User: An exposed phenylalanine sits amid the strands of my target, the alphaproteobacterial protein annotated ATP/GTP-binding site motif A.

Target: MTRSLRIARFSAIFIIAGSMAAEAAPTLQMHRAVYDLTLGRTQPVSDITGIRGRMVVEWRGGPKCGGYTSLQRVVTHVTGVDDDSVSNDVRLSYWEAADGDQFTFTRTEYTNGQLTGQEEGSAERDKNGGSVRVFREGDEPLAMPGDVLFPIAYNLALIEKAQAGQRVFSRALFDGTEPGENPTTAFIGKPLSKQWVGEGVEVEGEGKSLSAMRPWPVRISYFDPADREGVPSFEMGYVLFPNGIAAELTLDYLDVQLKGRLSELTYFAPDSC

Starting minibinder: MTPRQRRRALFFLLYLRARQEWGEEYFPDYDEELQEEFGLYDEDGNPMTYEEYIELLRRYFFFFFFFFFFFR

Folding the sequences together gives this model.
Amino acid sequence: MTRSLRIARFSAIFIIAGSMAAEAAPTLQMHRAVYDLTLGRTQPVSDITGIRGRMVVEWRGGPKCGGYTSLQRVVTHVTGVDDDSVSNDVRLSYWEAADGDQFTFTRTEYTNGQLTGQEEGSAERDKNGGSVRVFREGDEPLAMPGDVLFPIAYNLALIEKAQAGQRVFSRALFDGTEPGENPTTAFIGKPLSKQWVGEGVEVEGEGKSLSAMRPWPVRISYFDPADREGVPSFEMGYVLFPNGIAAELTLDYLDVQLKGRLSELTYFAPDSC
Amino acid sequence: MTPRQRRRALFFLLYLRARQEWGEEYFPDYDEELQEEFGLYDEDGNPMTYEEYIELLRRYFFFFFFFFFFFR
Repeated sequence: MTRSLRIARFSAIFIIAGSMAAEAAPTLQMHRAVYDLTLGRTQPVSDITGIRGRMVVEWRGGPKCGGYTSLQRVVTHVTGVDDDSVSNDVRLSYWEAADGDQFTFTRTEYTNGQLTGQEEGSAERDKNGGSVRVFREGDEPLAMPGDVLFPIAYNLALIEKAQAGQRVFSRALFDGTEPGENPTTAFIGKPLSKQWVGEGVEVEGEGKSLSAMRPWPVRISYFDPADREGVPSFEMGYVLFPNGIAAELTLDYLDVQLKGRLSELTYFAPDSC
Repeated sequence: MTPRQRRRALFFLLYLRARQEWGEEYFPDYDEELQEEFGLYDEDGNPMTYEEYIELLRRYFFFFFFFFFFFR
């Protein structure tokens, strides 16, 4: 007597299954990426006449490893108007727990081959999520808002928002490059309408795999929490692939812009400890 | 201008920069969603016109329209 009602419920289940496509919890591709760095735009008053460099980004691990190891190295050679030049070598090493609650960081900086900076520390989120505390040897712990994200969690959240069609994403980031967090606002564009074909030079290794995906153009503004005017201190632009690969980098500092061209891409197995 | 209005105007300006870089295909024109995020209202509570909005930006943010070109 109620067979027609059961058929109608079956149709409603079909509609619910379509809605369940929102399972898009992103996963990151473990990789090594190499970017060729060049000088972009400069302000008229800038003394910089040339920049060449290389950026290497590496992600390893995953949830089954309890977290992620991240390495970043940026080597630049900067030339100026009076035949001045400076070489910089900045190395960042990270561990980030998969639950987003623990982070360790090391920064080492060389200028003209000489060690000019070294720092290490850790951060942990309180069990209640009310604050994040940063620990550096010889310093009192520094408290940050509990909703601060570490770099891997930030990238996952950004991809999740992009996949959901969100156009703006605002969240504070702590990556150990400043004493405390940076508030950020990311503007997320529509996915590129055409297959990504690189930047005029073939990407060695896994570069062909990127043509199967449509990246989002993203522009991220970084703010100083102490600057009430709210003018960004740094901005970063790139195309973001659904697996977390970035290409077409633009790094906007106050005086100078860098561009980064992806030249090499190597994939690693997930959860390799 | 209130601190809230200043912040919304700054974010609209940063959005315009993204749009200038990538074009309107990827960062579409001002619409209801962006009005909720960035929209400004005059002292009487009326939505500002495009020209009023640009004039406000010139008056309050003119000196902050520099390219971001620094190394750290």

How do they meet?

Model: That phenylalanine, target F187, touches binder L14, Y15, F27 and F38. Nearby, target R167 and R219 form salt bridges with the binder. All structures and binding effects here are model predictions, and experiments might show otherwise.

User: Binder F11 rests on target F223, and F68 grazes target V231. What does F11->L/F68->Y do?

Model: Predicted binding is stronger, and this mutant becomes the baseline. L11 meets target T185, while Y68 lies against target V231 and hydrogen-bonds to E235. The added hydroxyl may help, though neither replacement is tested alone.

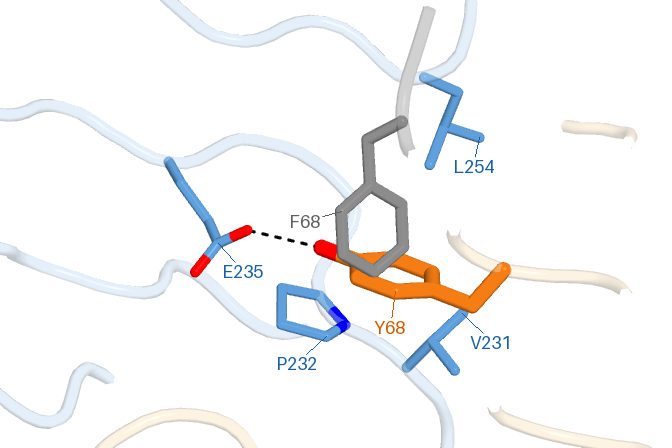
F68->Y, with the old side chain gray, the new one orange, and target V231, P232 and E235 blue. Here and below, any dashes link polar atoms that lie close in one sampled model; some don't hold up in repeat predictions, and the text doesn't count them.

User: And W22->F/Y68->F? Binder W22 touches target L192, P217 and V239, and Y68 has that hydrogen bond.

Model: Predicted affinity is about the same, so the baseline stays. F22 keeps target P217 and reaches V218, G237 and Y238, while F68 loses steady contact. The new packing may offset the losses.

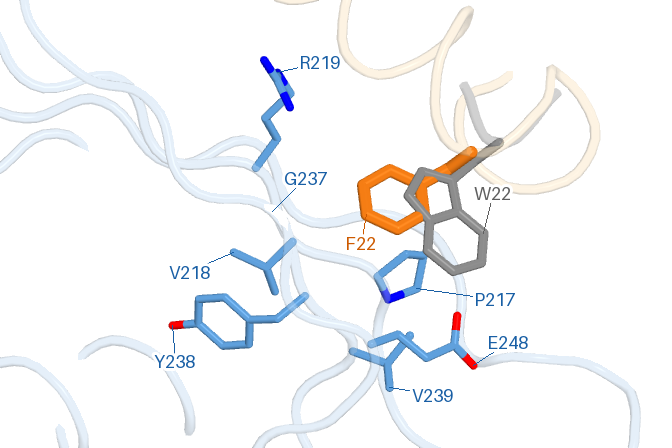
W22->F beside target P217, V218, G237 and Y238.

User: What about L10->Q/W22->Y? Binder L10 only brushes target F223 and E229 through V231.

Model: This mutant is predicted to bind more weakly and is dropped. Q10 hydrogen-bonds to the target backbone at E229 and G230, and Y22 does so at Y238. Binder E21 switches its salt bridge from target R219 to R41. The new bonds may not repay lost hydrophobic packing.

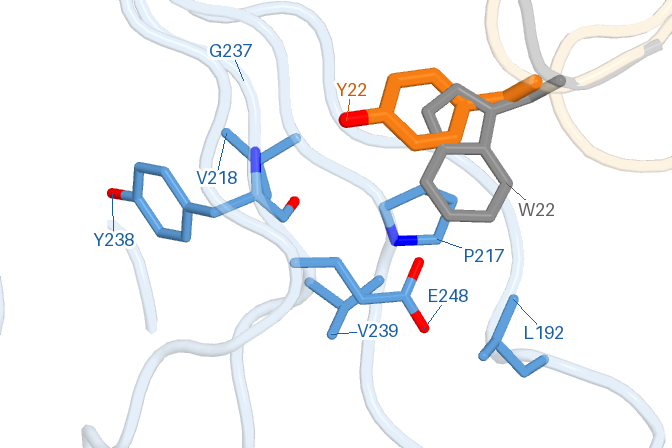
W22->Y near target L192, P217 and Y238.

User: F62->P/F63->E/F67->L changes three residues without steady target contact. What happens?

Model: Predicted affinity rises, giving a new baseline. The new residues make no steady contact either, so contacts don't explain it. Shedding surplus aromatic rings might suit the binder's own fold.

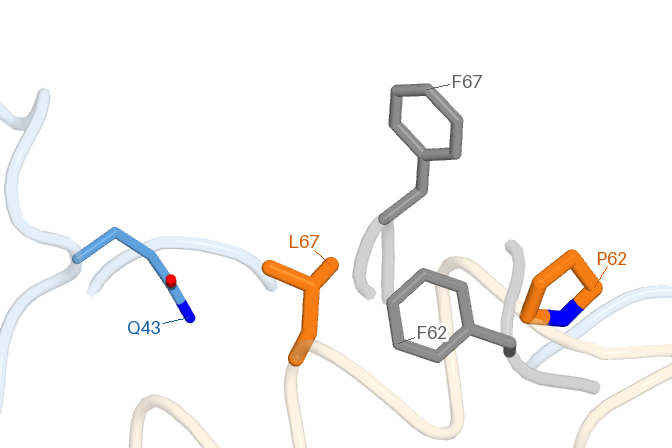
F67->L and F62->P, with target Q43.

User: Binder L13 and F71 also lack steady partners. How does L13->A/F71->Y fare?

Model: Predicted binding hardly moves, and neither replacement is kept. Y71 reaches target R41, apparently to little effect.

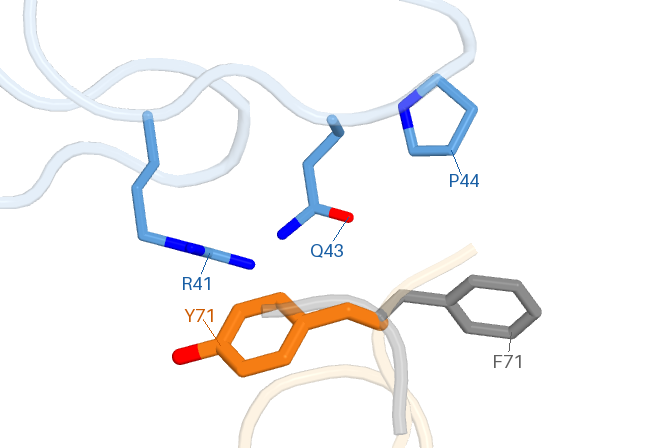
F71->Y near target R41, Q43 and P44.

User: And F71->I alone?

Model: Predicted affinity stays level, so F71 remains. I71 touches target P44, perhaps too peripheral a contact to matter.

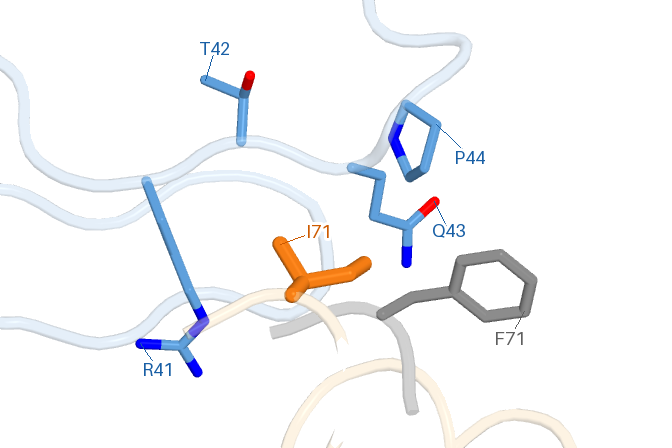
F71->I beside target R41 through P44.

User: Binder E21 pairs with target R219, W22 sits against target L192, P217 and V239, and F64 touches target V231. What of E21->I/W22->P/F64->L?

Model: Predicted binding is far weaker, and the baseline stands. I21 lies against target R219 and L64 against V231 and P232, but P22 has no steady partner. Binder Y26 and P28 also lose their packing with target K190. Proline removes a broad ring and probably disturbs the helix leading into that binder loop.

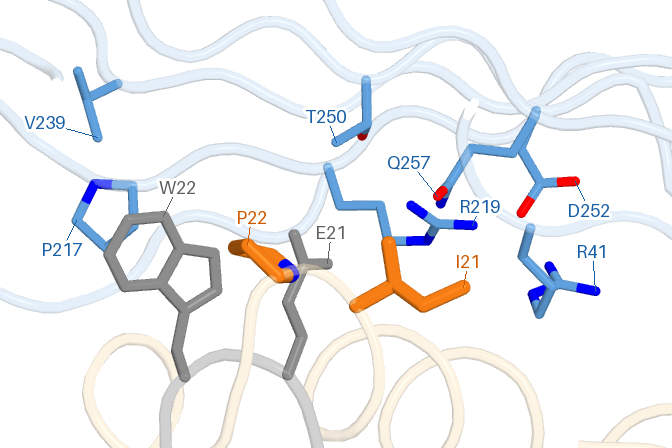
E21->I and W22->P near target P217, R219 and V239.

User: What about F71->G/R72->K? Binder F71 is unengaged, while R72 forms a salt bridge with target D252, close to the positive R219.

Model: There is little change in predicted affinity, and the mutant is set aside. Neither new residue holds a contact, and binder R17 loses its bridge to target E235. These charge pairs seem dispensable.

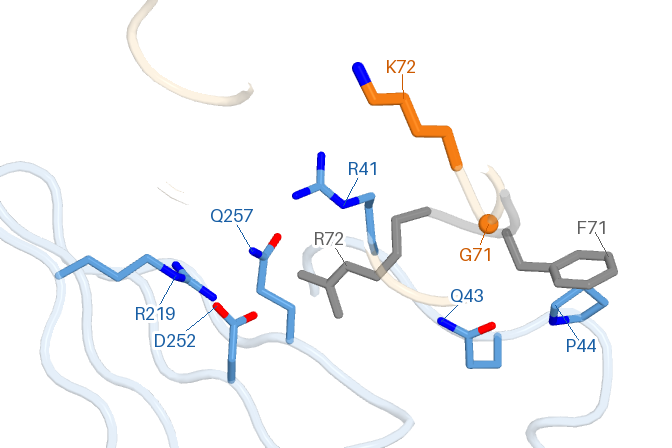
R72->K and F71->G near target R41, R219 and D252.

User: Binder F27 covers target F187, I188, G189 and P217, F38 skims target V168 and F187, and L67 is free. What does F27->Y/F38->L/L67->A do?

Model: It is predicted to diminish binding and is not kept. Y27 retains those partners and hydrogen-bonds to the target backbone at F187 and P217. L38 meets target V168, while binder L34 leaves target R167. Burying a hydroxyl may cost more than its bonds return, but the other replacements could be responsible.

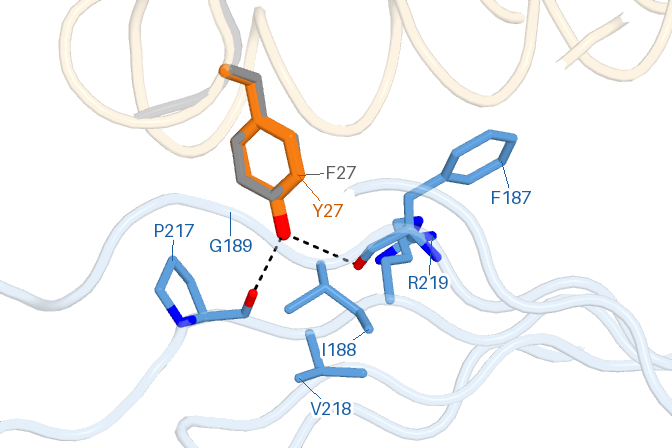
F27->Y against target F187, I188, G189 and P217.

User: And E21->I/F64->L, changing the partners of target R219 and V231 while retaining binder W22?

Model: This mutant is predicted to bind more tightly and becomes the baseline. I21 rests against target R219, L64 keeps V231, and binder Y26 gains a hydrogen bond to the backbone of target S193. Arginine's hydrocarbon stem may suit isoleucine, although either replacement could drive the gain. The comparison also singles out W22->P as the cause of the earlier large drop.

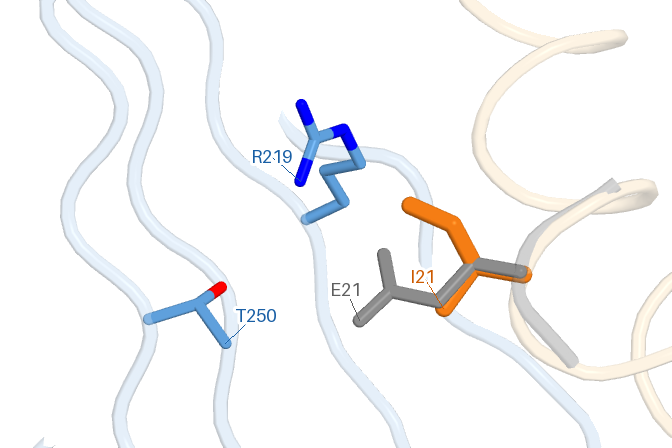
E21->I beside target R219 and T250.

User: What about F27->I/R72->D? Binder F27 covers the patch by target F187, and the backbone of R72 now hydrogen-bonds to target R41.

Model: Predicted affinity falls sharply, so both are discarded. D72 forms a salt bridge with target R41, but I27 merely grazes I188 and G189, and binder W22 loses target L192. Isoleucine probably cannot fill the space the ring occupies.

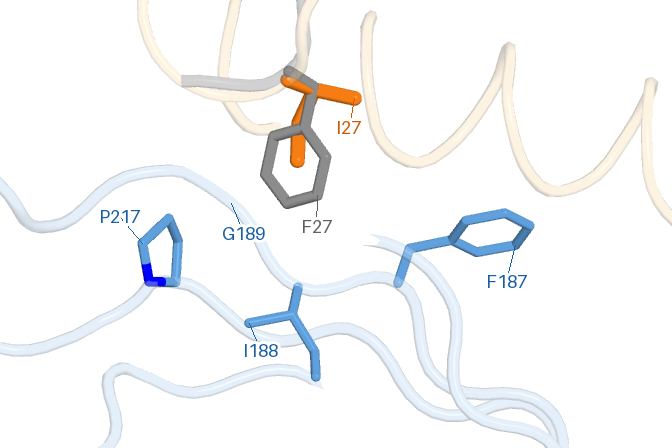
F27->I by target F187, I188, G189 and P217.

User: Binder R19 has no steady target partner. How does R19->Q do?

Model: Predicted binding is essentially unchanged, and R19 stays. Q19 is also unengaged, consistent with a position outside the interface.

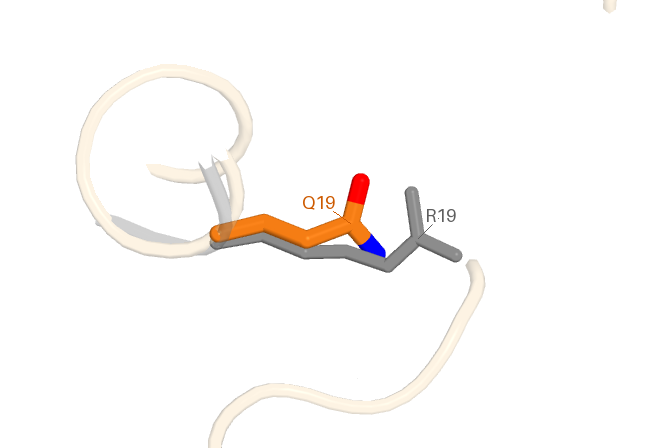
R19->Q, with no target residue close enough to draw.

User: Binder F38 now touches target V168 and F187, and F71 touches target P44. And F38->W/F71->Q?

Model: The mutant is predicted to bind about as well, leaving the baseline in place. W38 keeps the same partners, and Q71 just brushes target R41. The larger ring appears to add nothing.

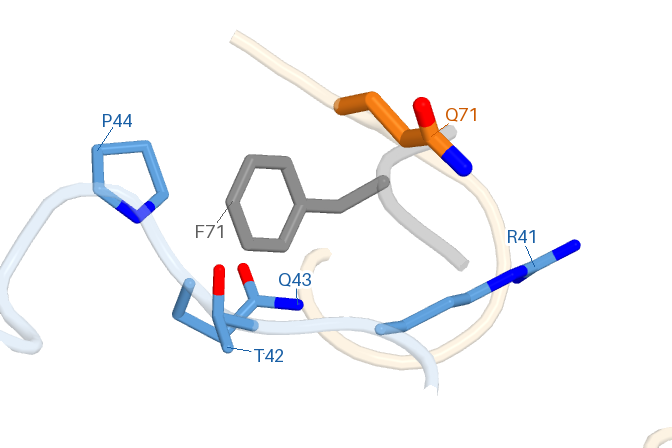
F71->Q near target R41 through P44.

User: Does F71->Y alone matter, given that contact with target P44?

Model: Predicted affinity holds steady, so it is not adopted. Y71 keeps the contact, and its hydroxyl seems to find no useful partner.

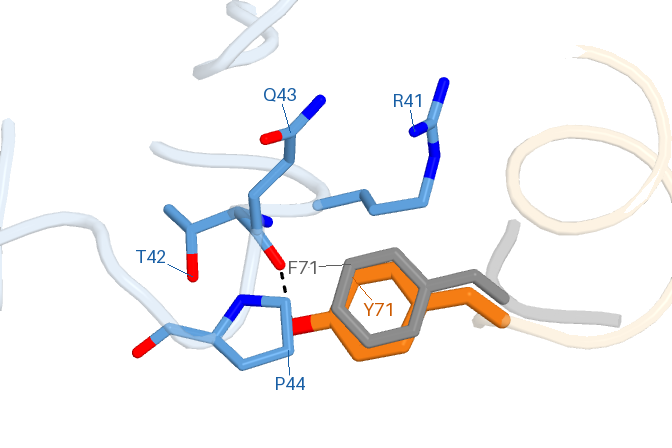
F71->Y beside target R41 through P44.

User: Binder E37 leans on target V168. What comes of E37->V?

Model: Predicted binding is similar, and E37 remains. V37 still touches target V168, while binder F38 loses target V168 and F187, possibly cancelling any benefit.

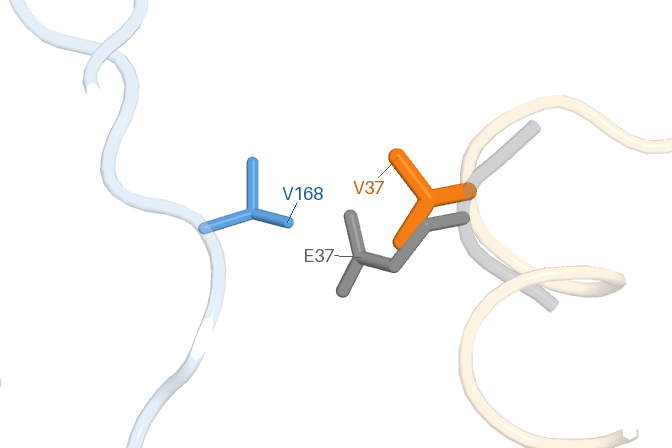
E37->V beside target V168.

User: And A9->L, where the alanine makes no steady target contact?

Model: It is predicted to boost binding and joins the baseline. L9 has no steady target partner either, but binder F61 now meets target V231. The effect is probably indirect, perhaps through packing within the binder.

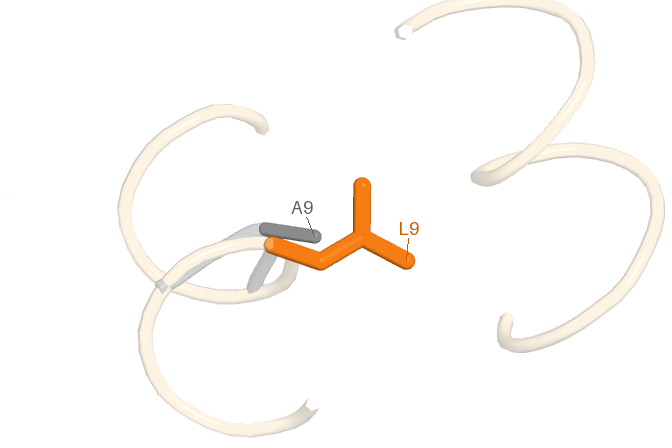
A9->L, with no target residue near enough to show.

User: Binder L14 nestles among target F187, F223 and P232, and F71 touches target Q43 and P44. What does L14->Q/F71->Y do?

Model: Predicted binding is much weaker, and the mutant is dropped. Q14 touches target F187 and E235 but loses F223 and P232, while Y71 only skims R41. Binder F61 and L64 both leave target V231. Since F71->Y is neutral on an earlier baseline, the likely cause is a polar amide in a hydrophobic hollow.

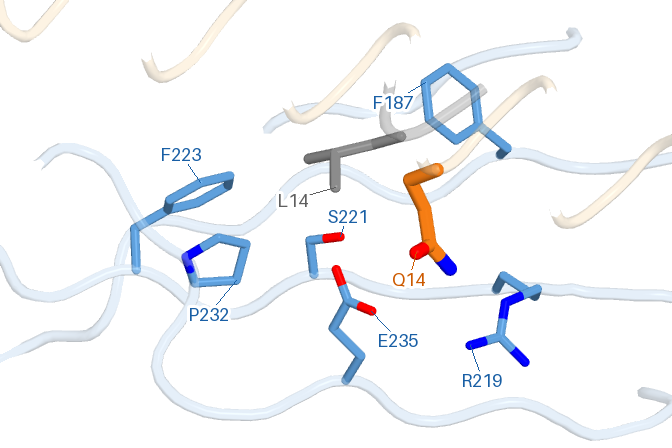
L14->Q among target F187, F223, P232 and E235.

User: Which design is best overall?

Model: The one carrying A9->L/F11->L/E21->I/F62->P/F63->E/F64->L/F67->L/F68->Y. Its predicted binding is far stronger than the starting design's, and its interface is modelled with confidence.

Sequence: MTPRQRRRLLLFLLYLRARQIWGEEYFPDYDEELQEEFGLYDEDGNPMTYEEYIELLRRYFPELFFLYFFFR

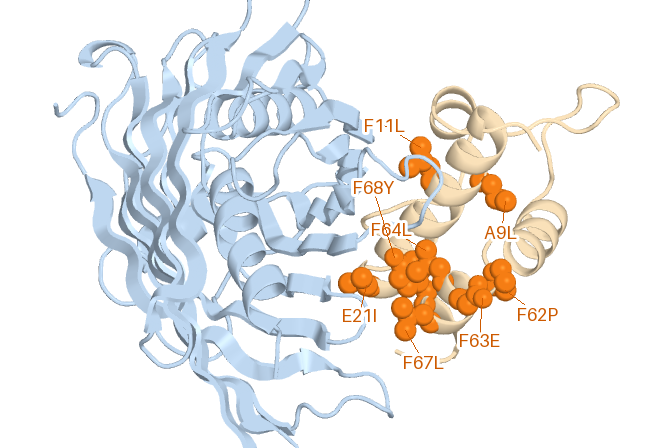
The final complex, with the target pale blue, the binder pale orange, and side chains that differ from the start as orange spheres.

User: What does this target want from a binder?

Model: The predictions favor hydrophobic cover around target F187 and P217: leucine at binder position 14, phenylalanine at 27 and an aromatic ring, such as tryptophan, at 22. Aliphatic residues at binder 21 and 64 are favored as a pair, against target R219 and V231.

Around this core, binder Y26 pairs backbones with target K190, and binder D31 and E33 form salt bridges with target R167, though no mutant tests these positions. Binder 71 tolerates varied side chains, and positions away from the target, such as binder 9, can still matter.

The predictions disfavor proline at binder 22 and, judging from combined replacements, a polar residue at 14 or isoleucine or tyrosine at 27. They give no support to trading core packing for extra hydrogen bonds or salt bridges.